Researcher: The target is the acyl-coenzyme A thioesterase THEM4 from Paenibacillaceae, possibly one domain of it: MDTANGRSRMEHLSEIARNTFWGYVGCELEFMDEKKVIVTLDVREHHLNLIGILHGGVHTTLLDSAMGIIAMAARPGEDVVTSSMNVHFTSPVRIGKVTVIAEILHTSGKTITTQGTLRSADDTLCALATASFRIIEKKA

The starting antibody Fv is: VH: QVQLQESGPGLVKPSETLSLTCTVSGFPVSLSSWHWVRQAPGKGLEWLGVINQEGGTAYNTPFTSRLTISVDTSKNQFSLKLSSVTAADTAVYYCARSHNLALTHWGQGTLVTVSS VL: EIVLTQSPDFQSVTPKEKVTITCRASQSVKDYLHWYQQKPDQSPKLLIKWADTLQSGIPSRFSGSGSGTDFTLTINSLEAEDAATYYCQQGKDPPYTFGQGTKLEIK

In silico complex, binder last:
Amino acid sequence: MDTANGRSRMEHLSEIARNTFWGYVGCELEFMDEKKVIVTLDVREHHLNLIGILHGGVHTTLLDSAMGIIAMAARPGEDVVTSSMNVHFTSPVRIGKVTVIAEILHTSGKTITTQGTLRSADDTLCALATASFRIIEKKA
Amino acid sequence: QVQLQESGPGLVKPSETLSLTCTVSGFPVSLSSWHWVRQAPGKGLEWLGVINQEGGTAYNTPFTSRLTISVDTSKNQFSLKLSSVTAADTAVYYCARSHNLALTHWGQGTLVTVSS
Amino acid sequence: EIVLTQSPDFQSVTPKEKVTITCRASQSVKDYLHWYQQKPDQSPKLLIKWADTLQSGIPSRFSGSGSGTDFTLTINSLEAEDAATYYCQQGKDPPYTFGQGTKLEIK
């Protein structure tokens, strides 16, 4: 929204998100427009669970974040919060890059319904999610 | 495979306008932020300015009255115009792509000499 | 304008040694600090973004640390190919200035 620094909306959002849980996990915002959002993570050892595959919570973080960003892009100047999310884990994820693509499915009133997919570098579907977001009024 | 290539005249006369084009391949120019950086012979890097995905710009303070950065989406290019040049503007000029505020891809650079 | 001062300006180094380069900002840039390598007659290359995050494809002997005003680039076990000039750049507030550079040469 604020581009006074020569920064795009995507760059400004990445700036804000860097110092949150998003940044702690290592998420990267690769692409953003009104139709989709692309988020990546370079999966490393500390993202893995006890059996050596990507922790389910990390999948969920990536999917919630990407779907939340596209929901937020639909309502500039307002905040969104996750009200529900369902995740289906379809293939294990190991060390390497994963890509999440999120899009809006439906908007009605103050509710935005989204979907997201998580794929490994070889384009294997590893997770699929849907989520609902509630639009809330921004407070100081 | 994002690639950037600078092009333009290598010699510009004092008081004239230096004009450079950066041709982008492997990525749409409309979907990123693009920078110009220069380096005078034997000197360090000097940031010149940026144009973002939304057409917003920022320029380094000494250049605000002389520098224009623009995008041509039909040719997948962005460009630099620097007016009223002097010998102090002699440098290698680089175009670069930023991602998450870091300059991730750089052109090979083109030397521009300002001389009568 | 945020001024970045690097130290040292120049260092002659022996292979396999640890090398430390510092960058000090005139005011806080938080973690908006990036490091670039420029070999002779080449374009700069991003090494470290956001103070401490190694760019994909960069050898693990490179690392970065710091926040606020004081930052460090470290090369553990220097290799001959690391002879280059190194620049820090701040990305917090325009103009997005570079440090003056640190030139490393191999003895």
């Amino acid at each position: 929204m604020d581009t006074a620094n020569g920064r795009s909306r995507m760059e400004h959002l990445s700036e804000i998100a860097r110092n949150t849980f998003w940044g702690y996990v290592g998420c990267e915002l690769e692409f953003m427009d009104e139709k989709k959002v692309i988020v990546t993570l370079d999966v490393r050892e500390h993202h893995l669970n006890l059996i050596g595959i990507l922790h389910g919570g990390v999948h969920t973080t990536l999917l919630d974040s990407a779907m939340g960003i596209i929901a937020m892009a639909a309502r500039p100047g307002e905040d969104v919060v996750t009200s529900s999310m369902n995740v289906h884990f379809t293939s294990p994820v190991r060390i390497g890059k994963v890509t999440v693509i999120a899009e809006i499915l439906h908007t009605s009133g103050k509710t935005i319904t989204t979907q997201g997919t998580l794929r490994s570098a070889d384009d294997t579907l590893c997770a699929l999610a849907t989520a609902s977001f509630r639009i809330i009024e921004k407070k100081a | 495979q994002v690639q950037l290539q600078e092009s333009g005249p290598g010699l510009v006369k004092p008081s004239e306008t230096l004009s450079l084009t950066c041709t982008v391949s492997g990525f749409p120019v409309s979907l990123s932020s693009w920078h110009w950086v220069r380096q005078a012979p034997g000197k360090g890097l000097e940031w010149l300015g940026v144009i973002n995905q939304e057409g917003g710009t920022a320029y380094n303070t000494p250049f605000t009255s002389r520098l224009t950065i623009s995008v041509d989406t039909s040719k997948n290019q962005f460009s630099l115009k620097l007016s009223s040049v002097t010998a102090a503007d002699t440098a290698v000029y680089y175009c670069a792509r930023s991602h998450n505020l870091a300059l991730t891809h750089w052109g090979q650079g083109t030397l521009v000499t300002v001389s009568s | 304008e945020i001024v970045l001062t690097q130290s040292p300006d120049f260092q002659s180094v022996t292979p396999k040694e640890k090398v430390t380069i510092t960058c000090r900002a005139s005011q806080s840039v938080k973690d908006y600090l990036h490091w670039y390598q420029q070999k002779p007659d080449q374009s700069p290359k991003l090494l470290i973004k956001w103070a401490d995050t190694l760019q994909s494809g960069i050898p693990s002997r490179f690392s970065g640390s710091g926040s606020g005003t004081d930052f460090t680039l470290t090369i553990n076990s220097l290799e001959a190919e690391d002879a280059a000039t190194y620049y820090c750049q701040q990305g917090k507030d325009p103009p997005y200035t570079f440090g003056q550079g640190t030139k490393l040469e191999i003895k």

Where do they meet?

Modeller: The Fv covers the target's N-terminal loop around Arg7, a helix bearing Arg9, Glu11, Glu15 and Arg18, and a strand from Glu28 to Met32. All structures and outcomes here are predictions, so experiments might show something different. Binder residues carry VH or VL, and unprefixed residues are the target's. Numbering is sequential along each chain.

Researcher: What verdict would you give VH p.Ser33Gln?

Modeller: Unfavourable; predicted binding goes down. VH Ser33 in CDR-H1 hydrogen-bonds to Glu11. Glutamine keeps that bond and also presses against Glu11, so the extra bulk may be unwelcome.

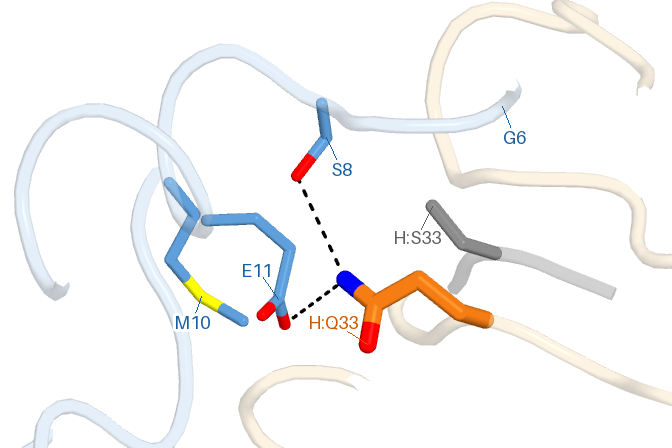
VH p.Ser33Gln, old side chain gray and new orange, with target Gly6, Ser8, Met10 and Glu11 in blue. These views use one predicted model apiece and draw its polar contacts as dashes; the text follows the consensus of the predictions, so the two can differ.

Researcher: Tell me if VH p.Ser33His/p.Asn52Asp with VL p.Lys49Leu/p.Trp50Gln compromises binding.

Modeller: Yes, severely in the prediction, with no reliable placement of the Fv. Originally VH Ser33 bonds to Glu11, VH Asn52 to the Gly6 and Arg7 backbone, VL Lys49 pairs with Glu28, and VL Trp50 lies against Arg18. No single substitution can be blamed.

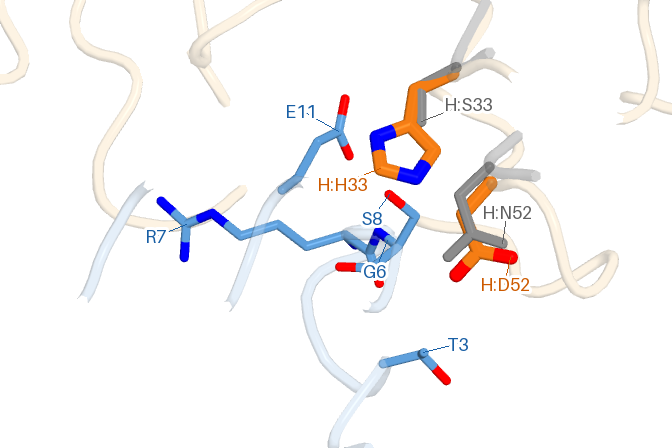
VH p.Ser33His/p.Asn52Asp overlaid on the earlier pose, near Gly6, Arg7 and Glu11.

Researcher: Is VH p.Leu31Lys/p.Ala58Arg/p.Leu101Pro with VL p.Thr53Ser likely to make the binder stickier?

Modeller: No, it is predicted to be far less sticky, and its pose is uncertain. VH Leu31 and VH Leu101 rest against Phe31 and Arg7 respectively, so losing nonpolar packing may contribute. VH Ala58 only grazes the loop, and VL Thr53 makes no lasting contact.

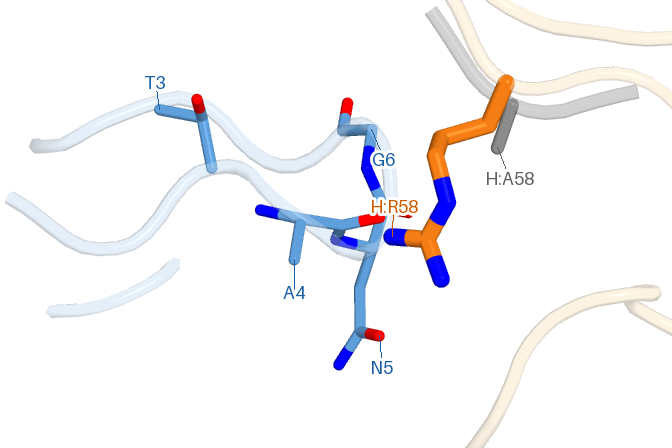
VH p.Ala58Arg overlaid on the earlier pose, near Asn5 and Gly6.

Researcher: What is your verdict on VL p.Asp93Gln?

Modeller: Neutral; predicted binding is flat. This CDR-L3 aspartate has no stable partner, and glutamine merely brushes Arg7. The starting design remains the incumbent.

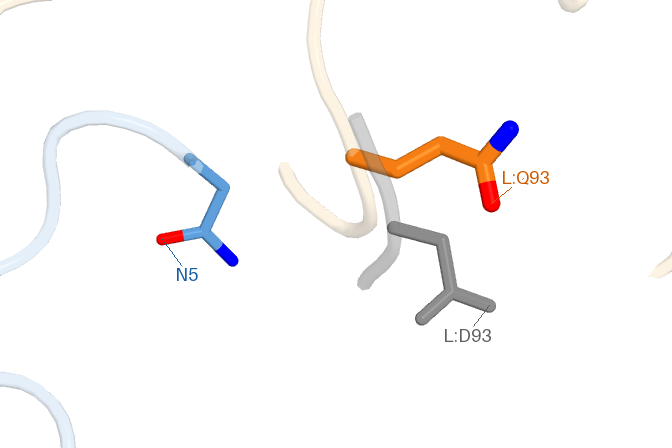
VL p.Asp93Gln with target Asn5.

Researcher: Does VH p.Leu31Val compromise binding?

Modeller: It doesn't; it strengthens predicted binding and becomes the incumbent. Both CDR-H1 side chains meet Phe31, but VH Gln53 now also touches Ser8, and VH Glu54 rests against Arg9. The shorter valine may let neighbouring CDR-H2 settle closer.

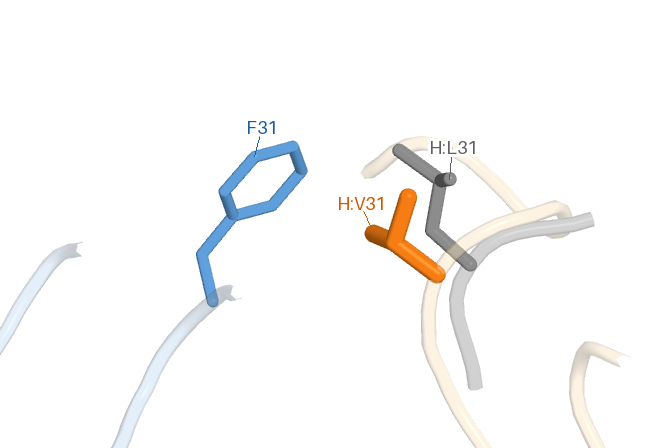
VH p.Leu31Val with target Phe31.

Researcher: Is VL p.Trp50Phe likely to make it stickier?

Modeller: No, binding is expected to stay about the same. Either CDR-L2 ring lies against Arg18, and aromatic faces generally suit arginine's flat, charged group. The incumbent keeps tryptophan.

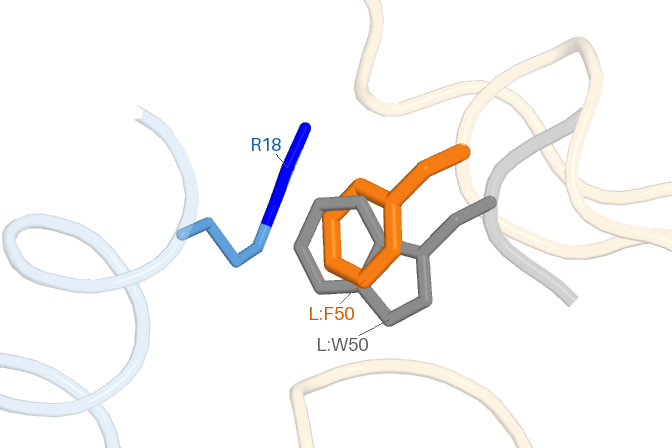
VL p.Trp50Phe with target Arg18.

Researcher: How would you judge VH p.Glu54Pro with VL p.Tyr32Pro/p.Lys92Ile/p.Pro94Asn?

Modeller: Very unfavourable; computed binding falls sharply, leaving no dependable pose. The substitutions remove the VH Glu54 salt bridge to Arg9 and the VL Tyr32 hydrogen bond to Glu15, and alter CDR-L3 where it meets Arg7 and Asn5. The new prolines may also distort their loops.

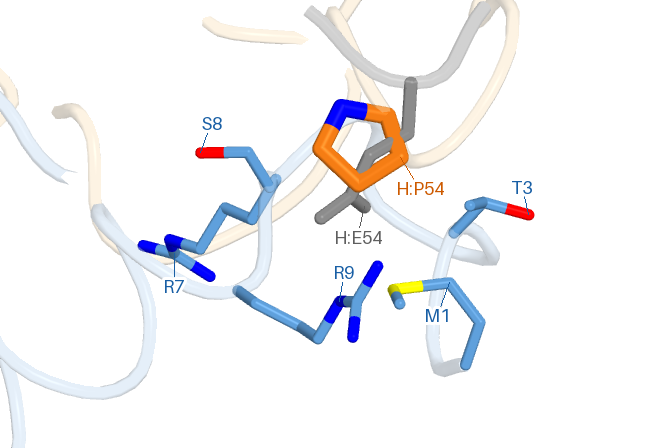
VH p.Glu54Pro overlaid on the earlier pose, near Arg7, Ser8 and Arg9.

Researcher: Tell me if VH p.Leu101Lys compromises binding.

Modeller: Yes, predicted binding is badly compromised, and the new contacts cannot be trusted. VH Leu101 in CDR-H3 nestles against Arg7 and Glu11. Although both are charged, their hydrocarbon stems probably favour a nonpolar neighbour, and lysine could repel Arg7.

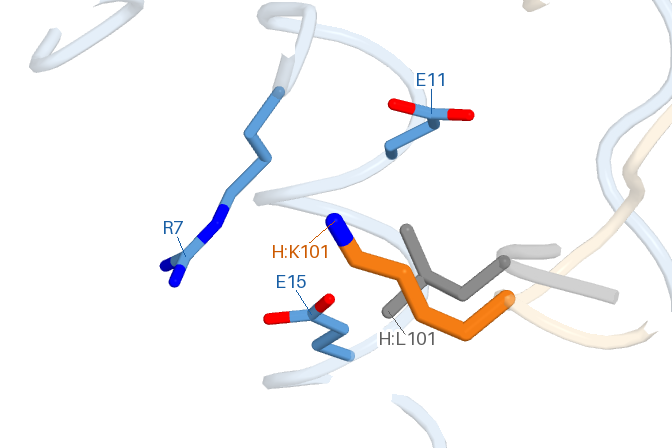
VH p.Leu101Lys with target Arg7, Glu11 and Glu15.

Researcher: Would VH p.Leu101Pro with VL p.Asp31Ser/p.Tyr32Leu/p.Tyr96Arg be stickier?

Modeller: No, it is modelled as less sticky. VH Pro101 touches Glu11 but no longer Arg7, while CDR-L1 loses its Arg18 salt bridge and Glu15 hydrogen bond. VL Arg96 trades a backbone bond at Asn5 for one at Gly6 and pairs with Glu11, but sits near the like charge of Arg7. A new bridge from VL Asp52 to Arg18 apparently cannot compensate.

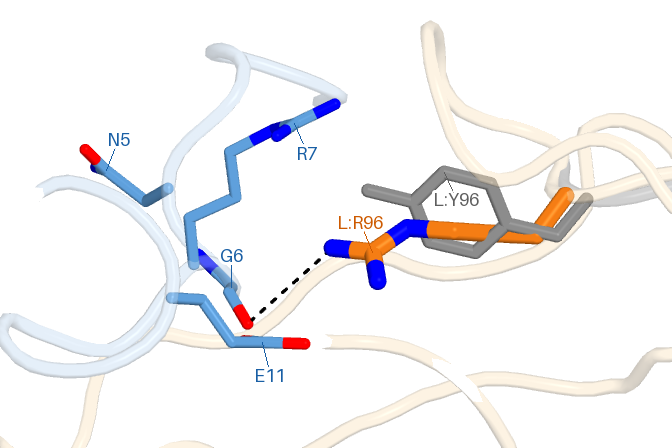
VL p.Tyr96Arg with target Asn5, Gly6, Arg7 and Glu11.

Researcher: What verdict would you give VH p.Arg97Pro?

Modeller: Unfavourable; predicted binding drops. VH Arg97 only skims Glu30, and losing so faint a contact explains little. Proline at the base of CDR-H3 may instead disturb the loop's shape.

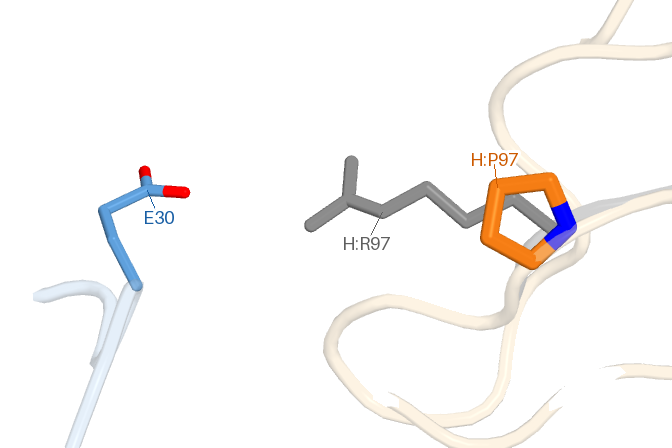
VH p.Arg97Pro with target Glu30.

Researcher: Does VH p.Ser98Thr compromise binding?

Modeller: No, it strengthens modelled binding and joins VH Val31 in the incumbent. This CDR-H3 threonine keeps serine's hydrogen bond to Glu11 and adds packing there, plausibly through its methyl group. VH Ser33 gains bonds to the Gly6 and Ser8 backbone, although CDR-H2 gives up some contact with Ser8 and Arg9.

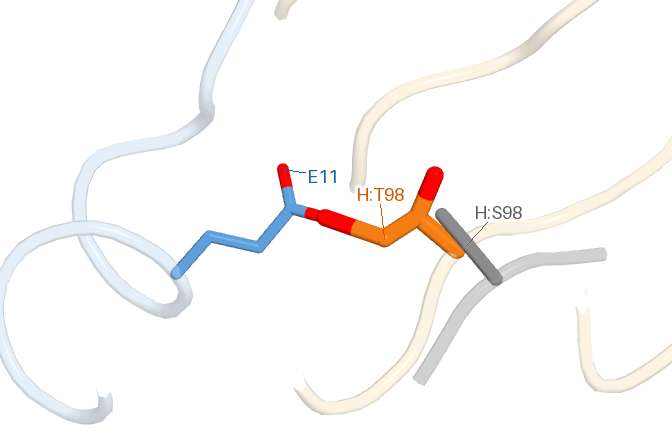
VH p.Ser98Thr with target Glu11.

Researcher: Is VH p.Ser33Arg/p.Val50Tyr with VL p.Trp50Asp/p.Pro94Lys likely to be stickier?

Modeller: No, far less sticky by prediction, with no settled binding mode. VH Ser33 and VH Val50 sit against Gly6, where large replacements probably crowd the loop. The variant also removes the VL Trp50 ring from Arg18 and the VL Pro94 ring from Asn5.

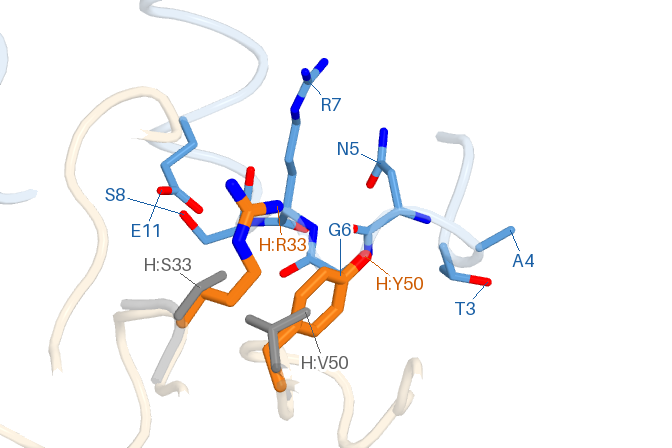
VH p.Ser33Arg/p.Val50Tyr overlaid on the earlier pose, near Gly6, Ser8 and Glu11.

Researcher: What is your verdict on VH p.Gln53Asp/p.Thr98Ser with VL p.Gly91Ser/p.Pro94Asp?

Modeller: Favourable; predicted binding goes up, and all four enter the incumbent. VH Asp53 in CDR-H2 keeps glutamine's contacts with Ser8 and the Arg9 backbone, adding packing and a salt bridge with Arg9. VL Asp94 exchanges proline's packing against Asn5 for a bond to that residue's backbone and contact with Ala4. VL Ser91 preserves its backbone bond to Arg7, while the restored VH Ser98 bonds to Glu11 without threonine's packing. The aspartates plausibly help, but neither is tested alone.

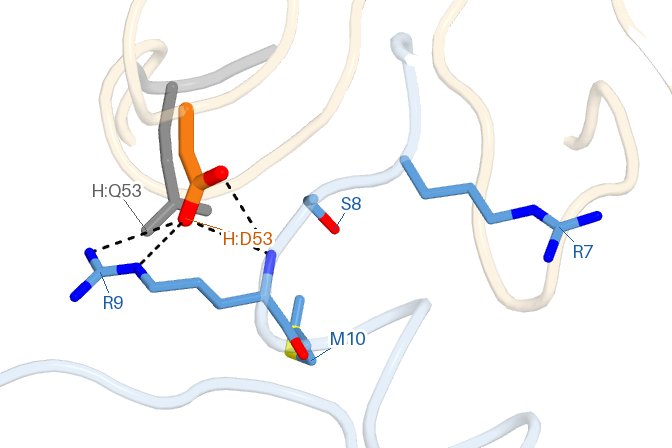
VH p.Gln53Asp with target Arg7, Ser8, Arg9 and Met10.

Researcher: Tell me if VH p.Phe27Val/p.Asn52Ser/p.Asn100Gly with VL p.Asp31Arg compromises binding.

Modeller: Yes, the predicted loss is large, and no convincing pose emerges. In the incumbent, VH Phe27 meets Phe31, VH Asn52 bonds to the loop backbone, and VH Asn100 bonds to Ser14 and Glu28. All three shrink, while charge reversal at VL Asp31 could turn attraction to Arg18 into repulsion.

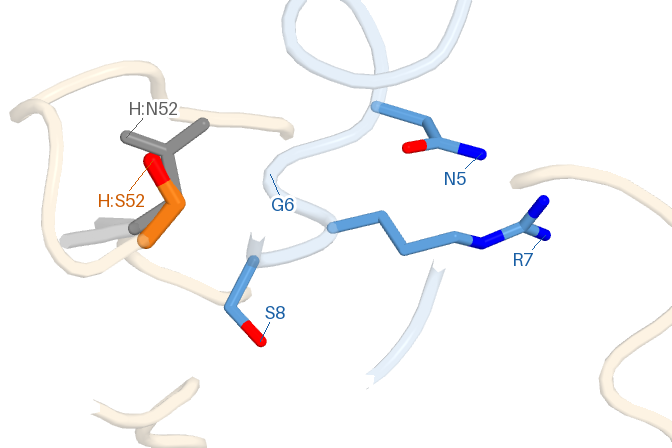
VH p.Asn52Ser with target Asn5, Gly6, Arg7 and Ser8.

Researcher: Would VH p.Val31Trp/p.Ser33Asp/p.Ser98Thr/p.His99Ala make it stickier?

Modeller: No, it is expected to be much less sticky. VH Trp31 leaves Phe31 for Arg9, Met32 and Asp33. VH Asp33 and VH Thr98 touch Glu11 without the serines' hydrogen bonds to it, and VH Ala99 loses the bond to the Leu29 backbone. Placing an acid beside Glu11 probably adds to the cost.

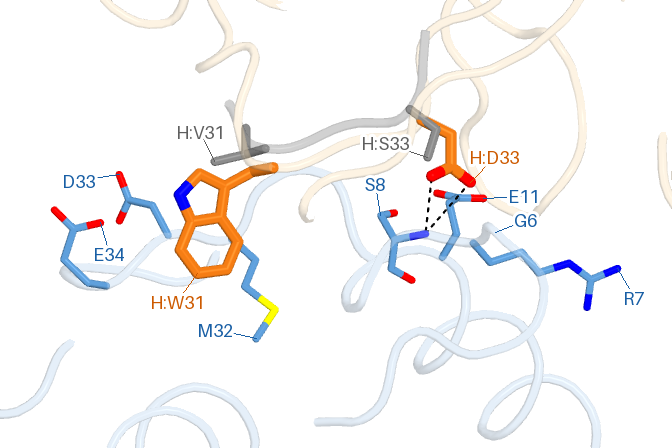
VH p.Val31Trp/p.Ser33Asp with target Ser8, Glu11, Met32 and Asp33.

Researcher: How would you judge VH p.Val31Leu?

Modeller: Neutral; computed binding is flat, so valine stays. Leucine keeps the Phe31 contact and reaches Asp33, while VH Asn52 loses its packing against Arg7. Valine's earlier advantage seems to depend on the surrounding sequence.

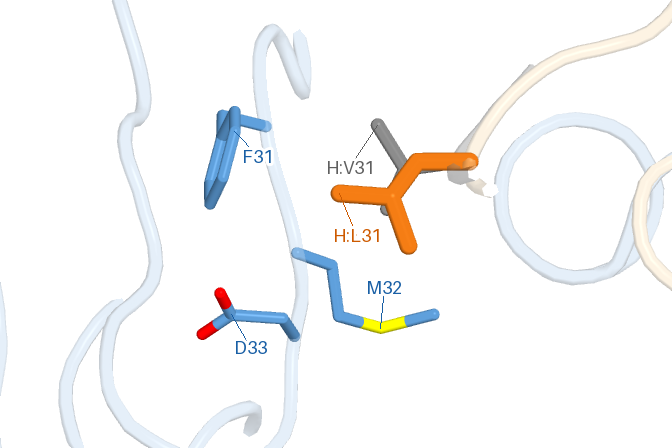
VH p.Val31Leu with target Phe31, Met32 and Asp33.

Researcher: Does VL p.Asp94Gly compromise binding?

Modeller: No, predicted binding is intact, though no better, so aspartate stays. Glycine loses the Ala4 contact but bonds to Asn5 through its own backbone. VL Tyr96 regains a bond to Asn5 as VH Asn52 loses one. The acidic side chain therefore appears dispensable.

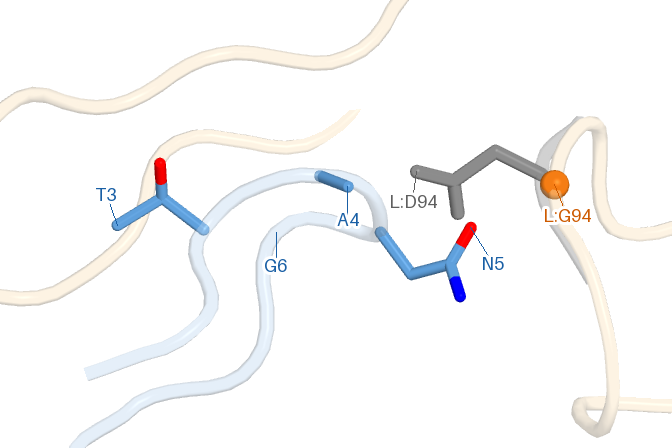
VL p.Asp94Gly with target Ala4, Asn5 and Gly6.

Researcher: Which design ranks best overall?

Modeller: The incumbent carrying VH p.Leu31Val/p.Gln53Asp and VL p.Gly91Ser/p.Pro94Asp, which has a confidently modelled interface and is predicted to bind far better than the start: VH: QVQLQESGPGLVKPSETLSLTCTVSGFPVSVSSWHWVRQAPGKGLEWLGVINDEGGTAYNTPFTSRLTISVDTSKNQFSLKLSSVTAADTAVYYCARSHNLALTHWGQGTLVTVSS VL: EIVLTQSPDFQSVTPKEKVTITCRASQSVKDYLHWYQQKPDQSPKLLIKWADTLQSGIPSRFSGSGSGTDFTLTINSLEAEDAATYYCQQSKDDPYTFGQGTKLEIK

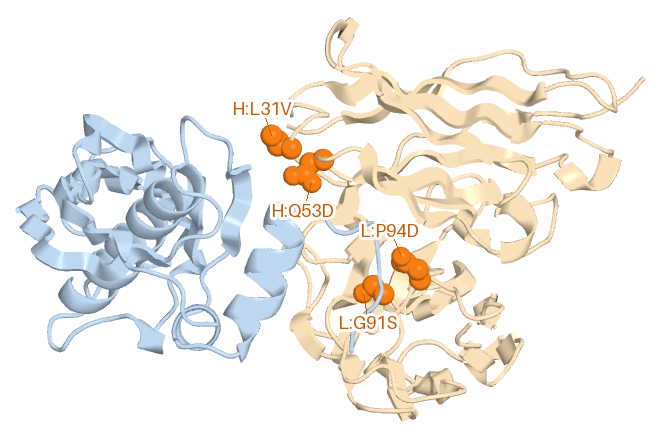
The final complex, target pale blue and binder pale orange, with side chains that differ from the start as orange spheres.

Researcher: What does this target want from a binder?

Modeller: The predictions favour small hydroxyl side chains facing Glu11: serine at VH 33 and serine or threonine at VH 98, with threonine ahead when compared alone. They favour valine or leucine at VH 31 against Phe31, leucine at VH 101 against Arg7 and Glu11, and an aromatic ring at VL 50 against Arg18.

The best model also holds the target's loop backbone with VH Asn52, its strand with VH His99 and VH Asn100, and Glu15 with VL Tyr32. Opposite charges pair VH Asp53 with Arg9, VL Asp31 with Arg18, and VL Lys49 with Glu28. These positions change only in groups, so their individual worth is uncertain.

VL 93 and VL 94 tolerate the single substitutions tried. The predictions argue against bulk at VH 33, lysine at VH 101, proline at VH 97, and stripping several polar contacts at once.